The target is the FixG C-terminal immunoglobulin-like domain-containing protein from an unclassified Hoeflea.

Target sequence: MNYLTIDNTGANTAEIEIQTGDSTVQHYINPEKSYETGQGYLFTLRSAEGGDLTVDISNTSEQLIHHVYIASASVTRRQRALMPGQRRTVRINGDDRFVLLPVGSREE

Starting binder, a nanobody numbered sequentially along its chain: EVQLVESGGGLVQPGGSLRLSCTTSTSLSRFFYVGWYRQAPGKQRELVASIFIPGVTDYADSMKGRFTISRDNARNTVFLEMNNLTTEDTAVYYCNAHDLYSEDPDDGYWGQGTQVTVSS

The two are predicted to dock like this:
């Protein structure tokens, strides 16, 4: 089951970090490339080298709601959730982390 | 309502260690995020360490290797272990938590803070 599709439309490399249980998987997404995620419990997107990112993030799941947060140096803030089938263009500051938490992947 | 209580602060000599605790008034399992921030006089608040369920941790670059965040679900407590402290670590330390199922403030719940003072 695909959870997210991330299209890197900017000039800088993105890194996505996926918590898959007891382990974390990292993948780099170069400019003009895309990545389709498998199952995960937490997704963290950041700039691999500190430059700003522009990405298109699609919730490609059929039923999962991704709660969305931006973690900056001084505060972590909730953002509008990404509903099933929604696509959003996001700009990610080189110092921020964009965090997605799928509902329905948690047992608690 | 949800309450976060920090404890474990105090006065410590340079090179010393402290363990801070953030205890939640509800089950820790309801919070998908707990973070430690600090604010020194005249400075902006800054992230020290955070933990996302199921256990992804994040640290400020300057804190790596000295500070460790962990959790104890049975005690509804998140810990910050701080080692090799310097005077630059003097600040009020705050914990912050986000409850997945709540309509709480966008910046989550905050504790009142615990003072850490590092001096000779």
């Amino acid at each position: 089951m695909n959870y997210l599709t991330i299209d890197n439309t900017g000039a800088n490399t993105a890194e996505i970090e996926i918590q898959t249980g007891d382990s974390t998987v990292q993948h780099y997404i170069n400019p003009e490339k895309s990545y389709e995620t498998g199952q995960g419990y937490l997704f963290t997107l950041r700039s691999a080298e500190g430059g700003d990112l522009t990405v298109d993030i699609s919730n490609t799941s059929e039923q999962l709601i991704h709660h969305v947060y931006i973690a900056s140096a001084s505060v972590t803030r909730r953002q509008r959730a990404l509903m099933p089938g929604q696509r959003r263009t996001v700009r990610i500051n080189g110092d921020d982390r964009f965090v997605l938490l799928p509902v329905g992947s948690r047992e608690e | 309502e949800v309450q976060l209580v920090e404890s474990g602060g105090g006065l410590v000599q340079p090179g010393g260690s402290l363990r801070l605790s953030c205890t939640t008034s509800t089950s820790l399992s309801r919070f998908f995020y707990v973070g430690w921030y600090r604010q020194a006089p005249g400075k902006q608040r800054e992230l020290v360490a955070s933990i996302f369920i199921p256990g992804v941790t994040d640290y400020a670059d300057s804190m790596k290797g000295r500070f460790t965040i962990s959790r104890d679900n049975a005690r509804n407590t998140v810990f910050l272990e701080m080692n090799n402290l310097t005077t630059e670590d003097t600040a009020v330390y705050y914990c912050n938590a986000h409850d997945l199922y709540s309509e709480d403030p966008d910046d989550g719940y905050w504790g009142q803070g615990t003072q850490v003072t590092v001096s000779s």

The structures and outcomes described here are all computed predictions, and none has been measured.

## Trial 1: position 54

Mutating the binder's proline 54 to leucine ranks far worse than the starting design. Pro54, in CDR2, has no steady contact with the target, yet the leucine variant cannot be docked with confidence. Proline restricts the backbone, so it may hold the loop in a useful shape. The starting sequence remains the working design.

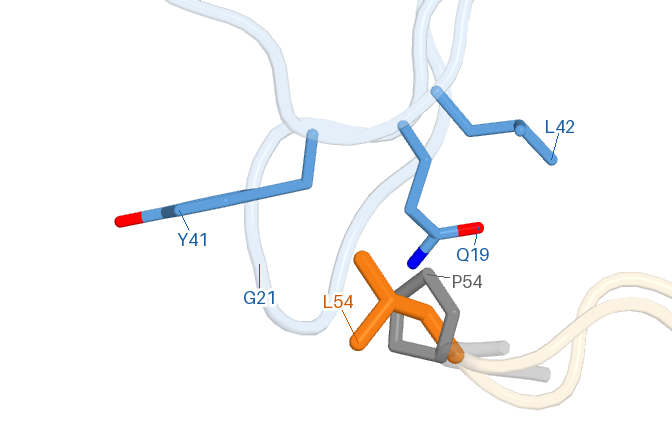
Proline 54 to leucine near target Gln19, Tyr41 and Leu42, with the old side chain gray, the new one orange and target residues blue. The close-ups each come from a single predicted structure, whose polar contacts are dashed; some don't hold up in repeat predictions, and the text doesn't count them.

## Trial 2: position 98

Changing histidine 98 to asparagine brings a large predicted loss. In CDR3, His98 rests against the target's Tyr69 and Thr76 and hydrogen-bonds to the Thr76 backbone. With asparagine, no reliable binding pose emerges. An amide can also form hydrogen bonds, but it probably lacks the reach and flat packing surface of the ring. His98 stays.

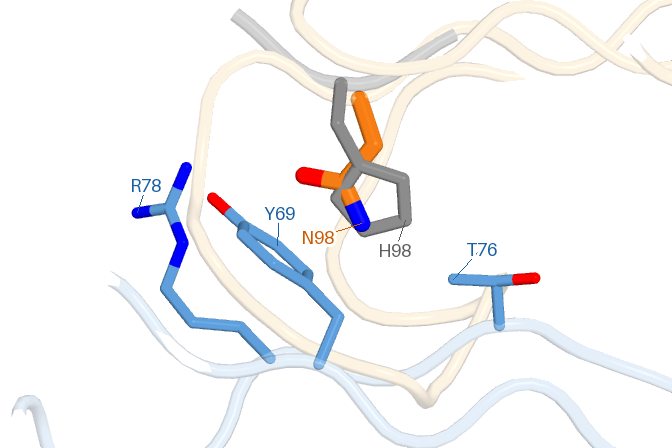
Histidine 98 to asparagine, overlaid on the earlier pose, with target Tyr69, Thr76 and Arg78.

## Trial 3: position 33

With tyrosine 33 to histidine, the modelled interface deteriorates sharply. Tyr33 of CDR1 both packs against the target's Thr76 and hydrogen-bonds to it, whereas the variant's placement is uncertain. Histidine is shorter and may be unable to do both jobs, so tyrosine is retained.

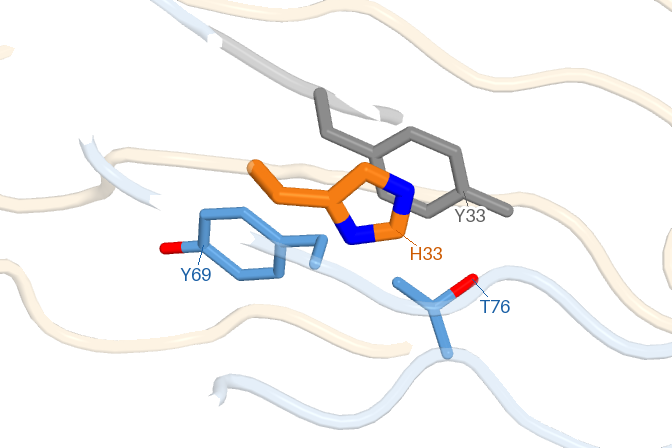
Tyrosine 33 to histidine beside target Tyr69 and Thr76.

## Trial 4: position 32

Phenylalanine 32 to tryptophan ranks much worse. Phe32, in CDR1, lies against the target's Leu101, and enlarging it leaves no trustworthy model of the complex. The double ring may be too bulky for this spot. The mutation is dropped.

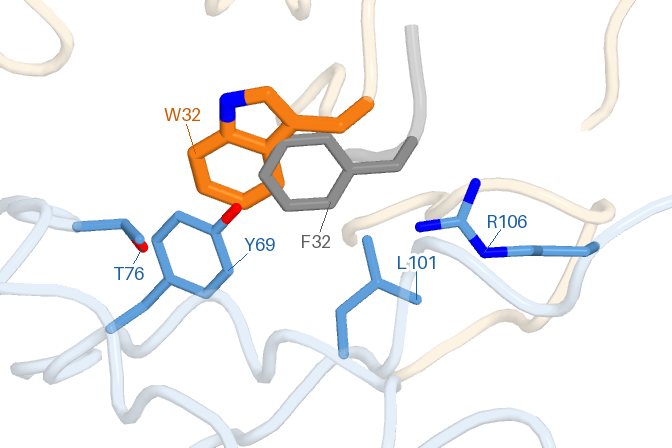
Phenylalanine 32 to tryptophan among target Tyr69, Thr76, Leu101 and Arg106.

## Trial 5: positions 32 and 101

Phenylalanine 32 to aspartate, together with tyrosine 101 to arginine, gives a predicted gain. Asp32 keeps the contact with the target's Leu101 and adds hydrogen bonds to its His67 and Tyr69 and a salt bridge to its Arg78. The binder's position 101, in CDR3, makes no steady contact before or after, while its Arg45 now packs against target Ser74.

A small acid plausibly satisfies polar groups that the phenyl ring could not. The contacts point toward Asp32, but neither mutation is tested alone, so the gain belongs to the pair. Both enter the working design.

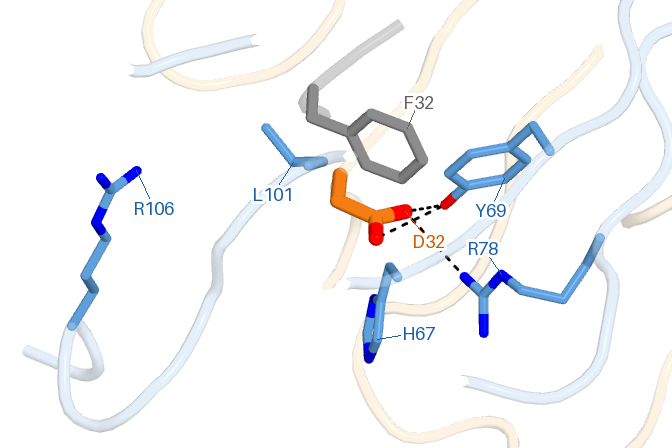
Phenylalanine 32 to aspartate with target His67, Tyr69, Arg78 and Leu101.

## Trial 6: position 52

Replacing phenylalanine 52 with isoleucine causes a large predicted loss. This CDR2 ring covers the target's Leu42, Tyr69 and Val99, and without it the binder finds no convincing pose. Isoleucine is also hydrophobic, but its compact, branched shape probably cannot span the patch. The working design is unchanged.

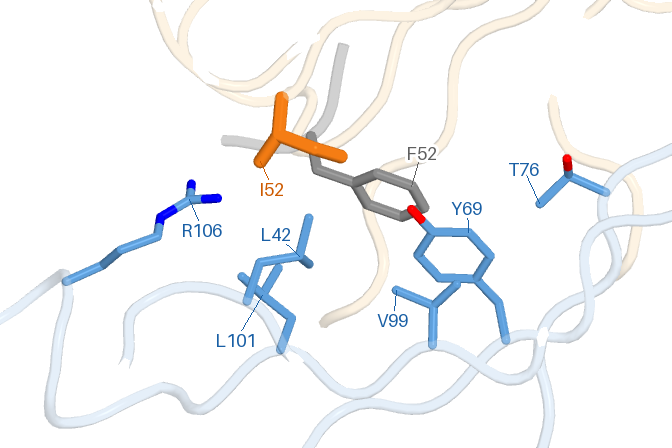
Phenylalanine 52 to isoleucine facing target Leu42, Tyr69 and Val99.

## Trial 7: positions 58 and 102

The combination of aspartate 58 to tyrosine and serine 102 to glycine ranks far worse. Asp58 of CDR2 forms a salt bridge with the target's Arg97, and Ser102 of CDR3 hydrogen-bonds through its backbone to target Arg78. The variant cannot be placed reliably. Tyrosine removes the charge and glycine may loosen the loop, but their effects cannot be separated here. Neither is kept.

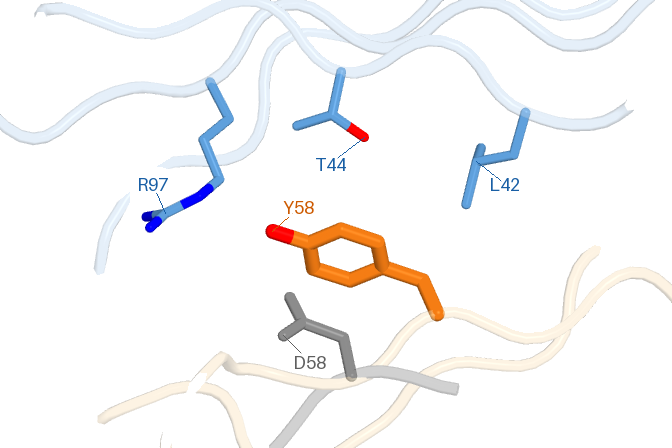
Aspartate 58 to tyrosine near target Leu42, Thr44 and Arg97.

## Trial 8: position 32

When aspartate 32 is changed to glutamate, the modelled interface deteriorates greatly. Locally, little seems amiss: Glu32 keeps the bonds to target His67, Tyr69 and Arg78, still touches Leu101, and adds packing against His67 and Tyr69.

The losses lie in CDR3, where His98 leaves target Arg78, Pro105 leaves target Gln79, and Asp107 loses its salt bridge to target Arg77. The extra methylene may keep its own partners at the cost of nudging that loop away. Asp32 stays.

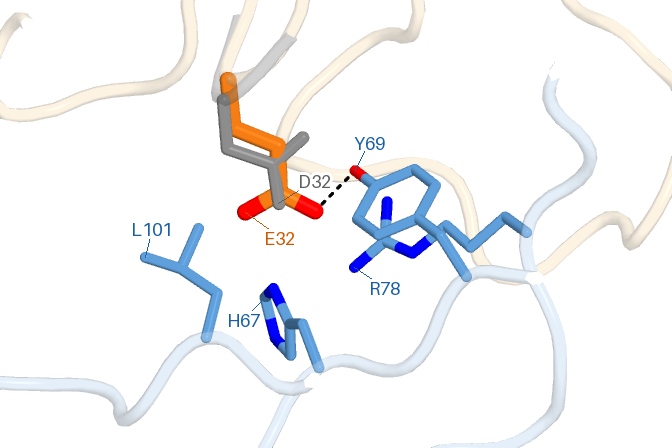
Aspartate 32 to glutamate with target His67, Tyr69, Arg78 and Leu101.

## Trial 9: positions 58 and 107

Pairing aspartate 58 to tyrosine with aspartate 107 to serine produces a large predicted loss. Asp58 bridges to the target's Arg97, while Asp107 of CDR3 bridges to its Arg77 and packs against that residue and Val75. With both acids gone, the pose is uncertain. Lost charge pairing is a likely cause, though the share of each mutation is unknown. Both are discarded.

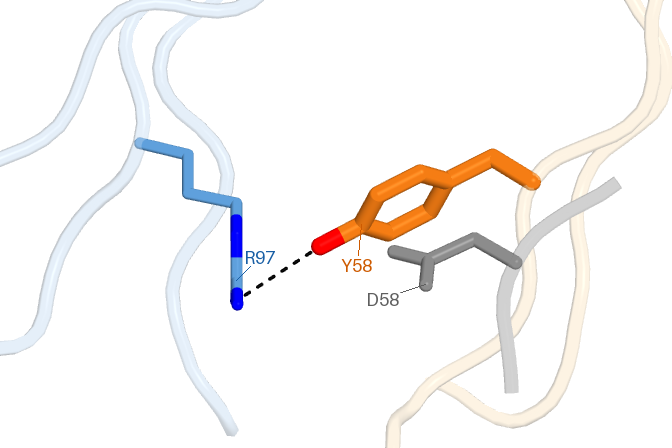
Aspartate 58 to tyrosine opposite target Arg97.

## Trial 10: position 52

Phenylalanine 52 to methionine ranks well below the working design, a large drop. The ring's packing on target Leu42, Tyr69 and Val99 again gives way to an unreliable model. Since a flexible hydrophobic chain fares as poorly as a branched one, the patch seems to need a broad aromatic face. Methionine is not adopted.

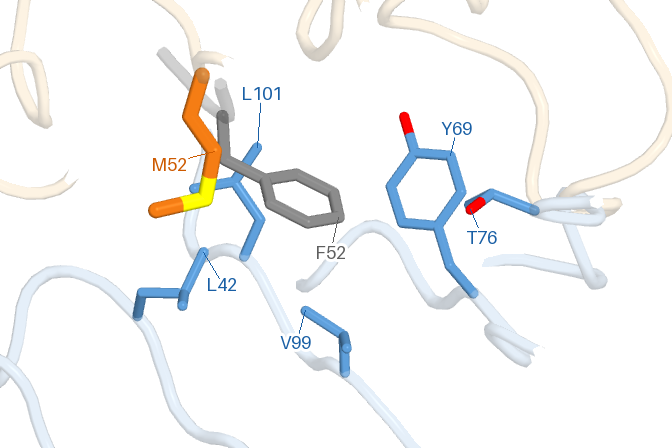
Phenylalanine 52 to methionine, overlaid on the earlier pose, with target Leu42, Tyr69 and Val99.

## Trial 11: position 104

Aspartate 104 to asparagine leaves the ranking essentially unchanged. Asp104, in CDR3, only grazes the target's Arg78, and asparagine brushes both Arg78 and Arg80. A charge that is so loosely engaged apparently contributes little, even near arginines. The working design keeps Asp104.

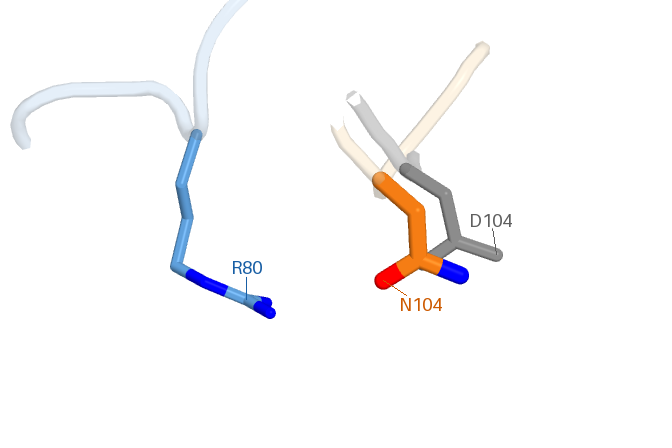
Aspartate 104 to asparagine near target Arg80.

## Trial 12: position 56

A large predicted loss follows the mutation of valine 56 to asparagine. Val56 of CDR2 sits against the target's Gln19 and Leu42, whereas asparagine holds no steady contact. The binder's Pro54 picks up target Leu101, but its Asp107 loses both the packing on target Val75 and the salt bridge to Arg77. A polar amide is probably a poor partner for the leucine, and valine is retained.

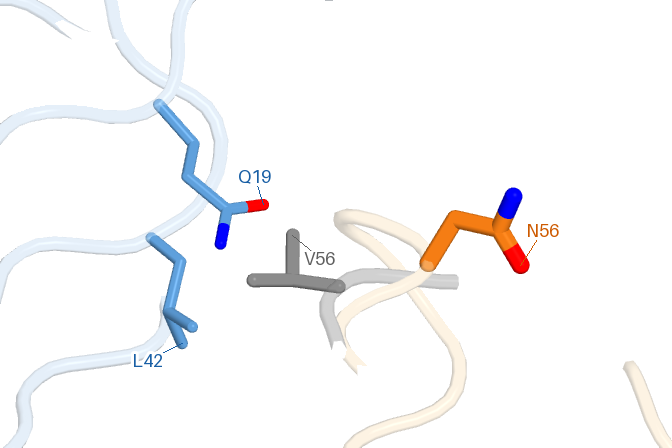
Valine 56 to asparagine beside target Gln19 and Leu42.

## Trial 13: positions 52 and 107

With phenylalanine 52 to isoleucine and aspartate 107 to leucine, the design ranks far worse. The pair removes the ring lying on target Leu42, Tyr69 and Val99 and the acid paired with target Arg77, and no dependable pose remains. Ile52 did this alone in trial 6, so the result says little about Leu107. Neither mutation goes forward.

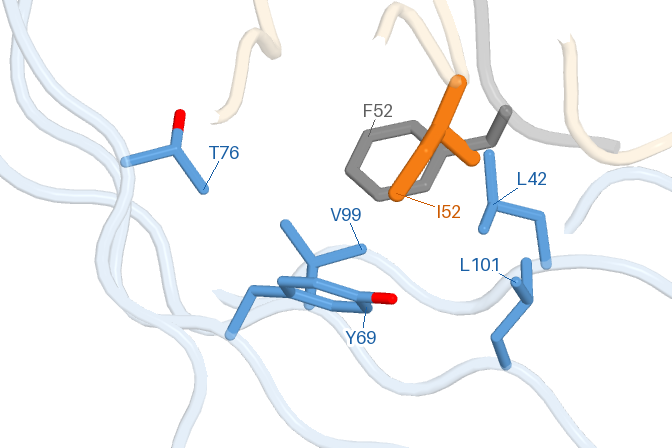
Phenylalanine 52 to isoleucine among target Leu42, Tyr69, Thr76, Val99 and Leu101.

## Trial 14: position 58

The modelled interface deteriorates severely with aspartate 58 to serine. The salt bridge to the target's Arg97 disappears, and serine makes no lasting contact in its place. Although the binder's Asp32 gains packing on target Tyr69, its Arg45 stops packing on target Ser74, its Asp106 loses a backbone hydrogen bond to target Arg78, and its Asp107 loses the bridge to target Arg77.

This single mutation suggests that the acid helps seat the whole binder, which also fits both trials with Tyr58. Asp58 stays.

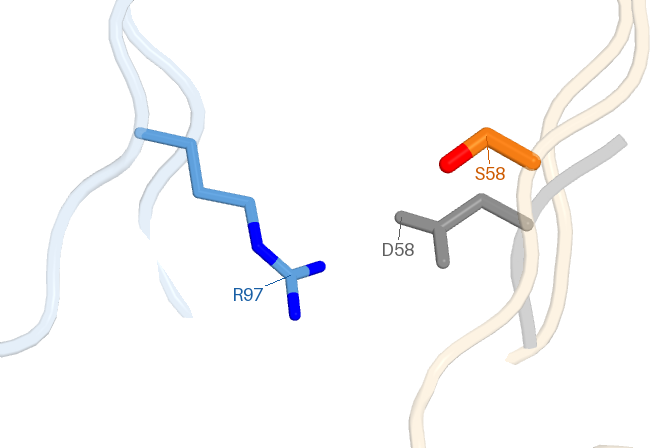
Aspartate 58 to serine opposite target Arg97.

## Trial 15: position 52

Phenylalanine 52 to tryptophan ranks better. Trp52 keeps the contacts with target Leu42, Tyr69 and Val99 and extends to Thr76. Its CDR2 neighbours engage too, with Ile53 now against target Leu101 and Pro54 against target Tyr41. The larger ring probably fills the patch that isoleucine and methionine could not cover. Trp52 joins the working design.

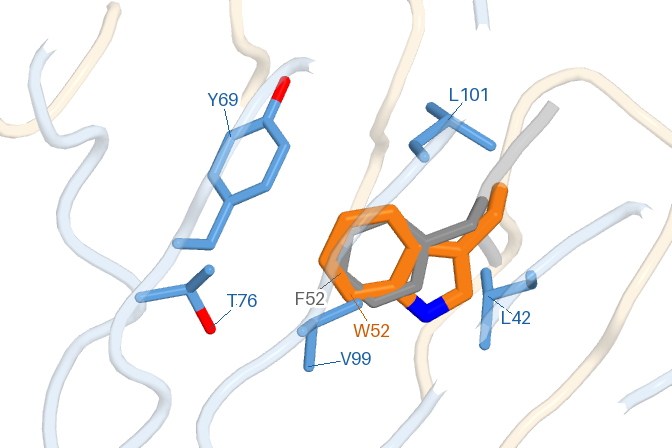
Phenylalanine 52 to tryptophan with target Leu42, Tyr69, Thr76, Val99 and Leu101.

## Trial 16: position 107

Lengthening aspartate 107 to glutamate makes no appreciable difference to the ranking. Either acid packs against target Val75 and forms the salt bridge to Arg77, and glutamate also packs against that arginine. Unlike position 32, this site seems to tolerate both lengths. Asp107 remains in the working design.

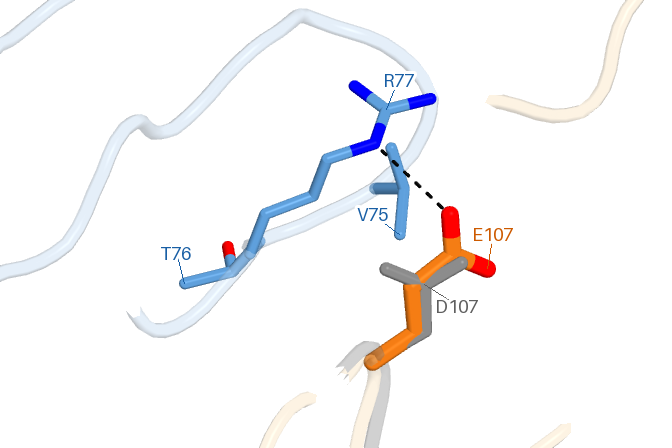
Aspartate 107 to glutamate alongside target Val75, Thr76 and Arg77.

## Trial 17: positions 52 and 98

Tryptophan 52 to phenylalanine, combined with histidine 98 to tyrosine, brings a large predicted loss. Phe52 retains only target Leu42 and Val99. His98 packs against target Tyr69, Arg77 and Arg78 and bonds to the Thr76 backbone, but Tyr98 merely skims Arg77. The binder shifts, breaking hydrogen bonds from its Tyr33 and Tyr37 to target Thr76 and from its Arg45 to the target's Ser74 backbone.

Earlier designs held their pose with Phe52, so the bulkier Tyr98 is the likelier cause of the shift. Both mutations are dropped.

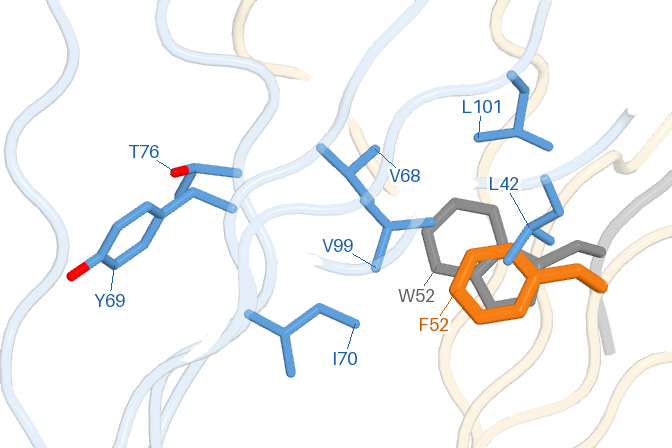
Tryptophan 52 to phenylalanine near target Leu42, Tyr69, Thr76 and Val99.

## Trial 18: positions 52 and 105

Changing tryptophan 52 to serine and proline 105 to tryptophan ranks much worse. Trp52 covers target Leu42, Tyr69, Thr76 and Val99, and Pro105 of CDR3 leans on target Gln79. The double mutant yields no credible pose. Losing the aromatic ring could be enough, judging by earlier trials, but a cost from Trp105 cannot be excluded. The working design stands.

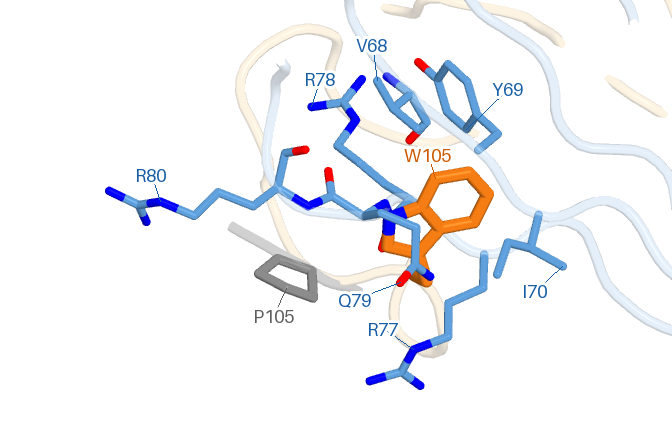
Proline 105 to tryptophan, overlaid on the earlier pose, with target Arg77, Arg78, Gln79 and Arg80.

## Trial 19: position 53

With isoleucine 53 to arginine, the modelled interface improves. This CDR2 position trades packing on the target's Leu101 for a hydrogen bond to the backbone of its Pro102. The binder's Asp32 also settles against target His67 and Tyr69, and its His98 against target Thr76. Arginine's length and hydrogen-bond donors plausibly let it reach a carbonyl that isoleucine cannot use. Arg53 is carried forward.

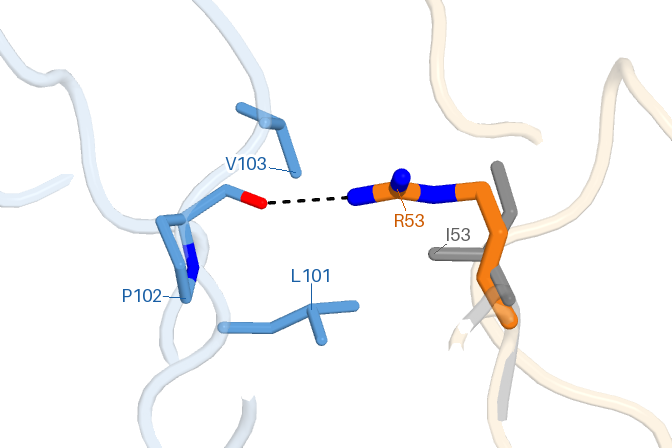
Isoleucine 53 to arginine beside target Leu101, Pro102 and Val103.

## The resulting design

The design from trial 19 is the best overall. It carries Asp32, Trp52, Arg53 and Arg101, ranks far better than the start, and has a confidently predicted interface.

Final sequence: EVQLVESGGGLVQPGGSLRLSCTTSTSLSRFDYVGWYRQAPGKQRELVASIWRPGVTDYADSMKGRFTISRDNARNTVFLEMNNLTTEDTAVYYCNAHDLRSEDPDDGYWGQGTQVTVSS

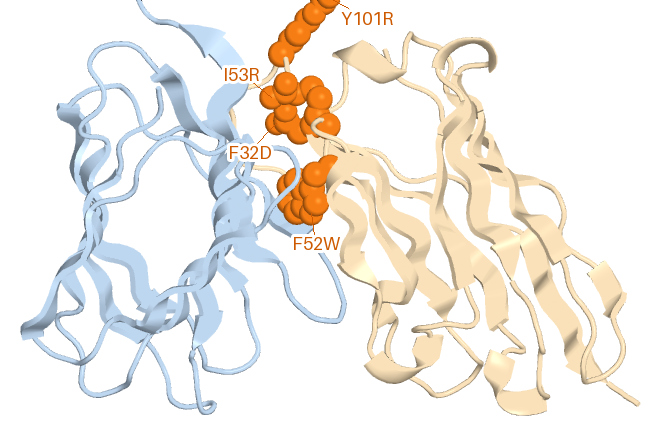
The final complex, with the target pale blue, the binder pale orange and the side chains that differ from the start as orange spheres.

## What the target wants

Over the target's Leu42, Tyr69 and Val99, the predictions favor a large aromatic side chain at binder position 52, with tryptophan the best tried. Around it they favor a nonpolar Val56 against target Leu42, proline at 54, and Arg53 reaching the target's Pro102 backbone.

The target's stretch from Ala73 to Arg78 is held by a network of hydrogen bonds. Binder Tyr33 and His98 meet Thr76, and the substitutions tried at both rank far worse. Framework residues Tyr37, Arg45 and Leu47 and the CDR3 backbone at 99, 102 and 106 complete the network, though their individual importance is untested.

The predictions also favor well-placed acids opposite the target's arginines. Binder position 32 suits aspartate specifically, engaging target His67, Tyr69 and Arg78, while 107 accepts either acid against target Arg77. Asp58 is worth keeping, since every variant without it ranks far worse, although its bridge to target Arg97 is not among the final design's contacts. The charge at binder position 104 appears dispensable.

The changes to avoid, by these predictions, are non-aromatic residues at binder position 52, tryptophan or glutamate at 32, asparagine at 56, and replacing Pro54, Tyr33, Asp58 or His98. A mutation that keeps its own contacts can still cost others across the interface, so each is best judged on the whole modelled complex.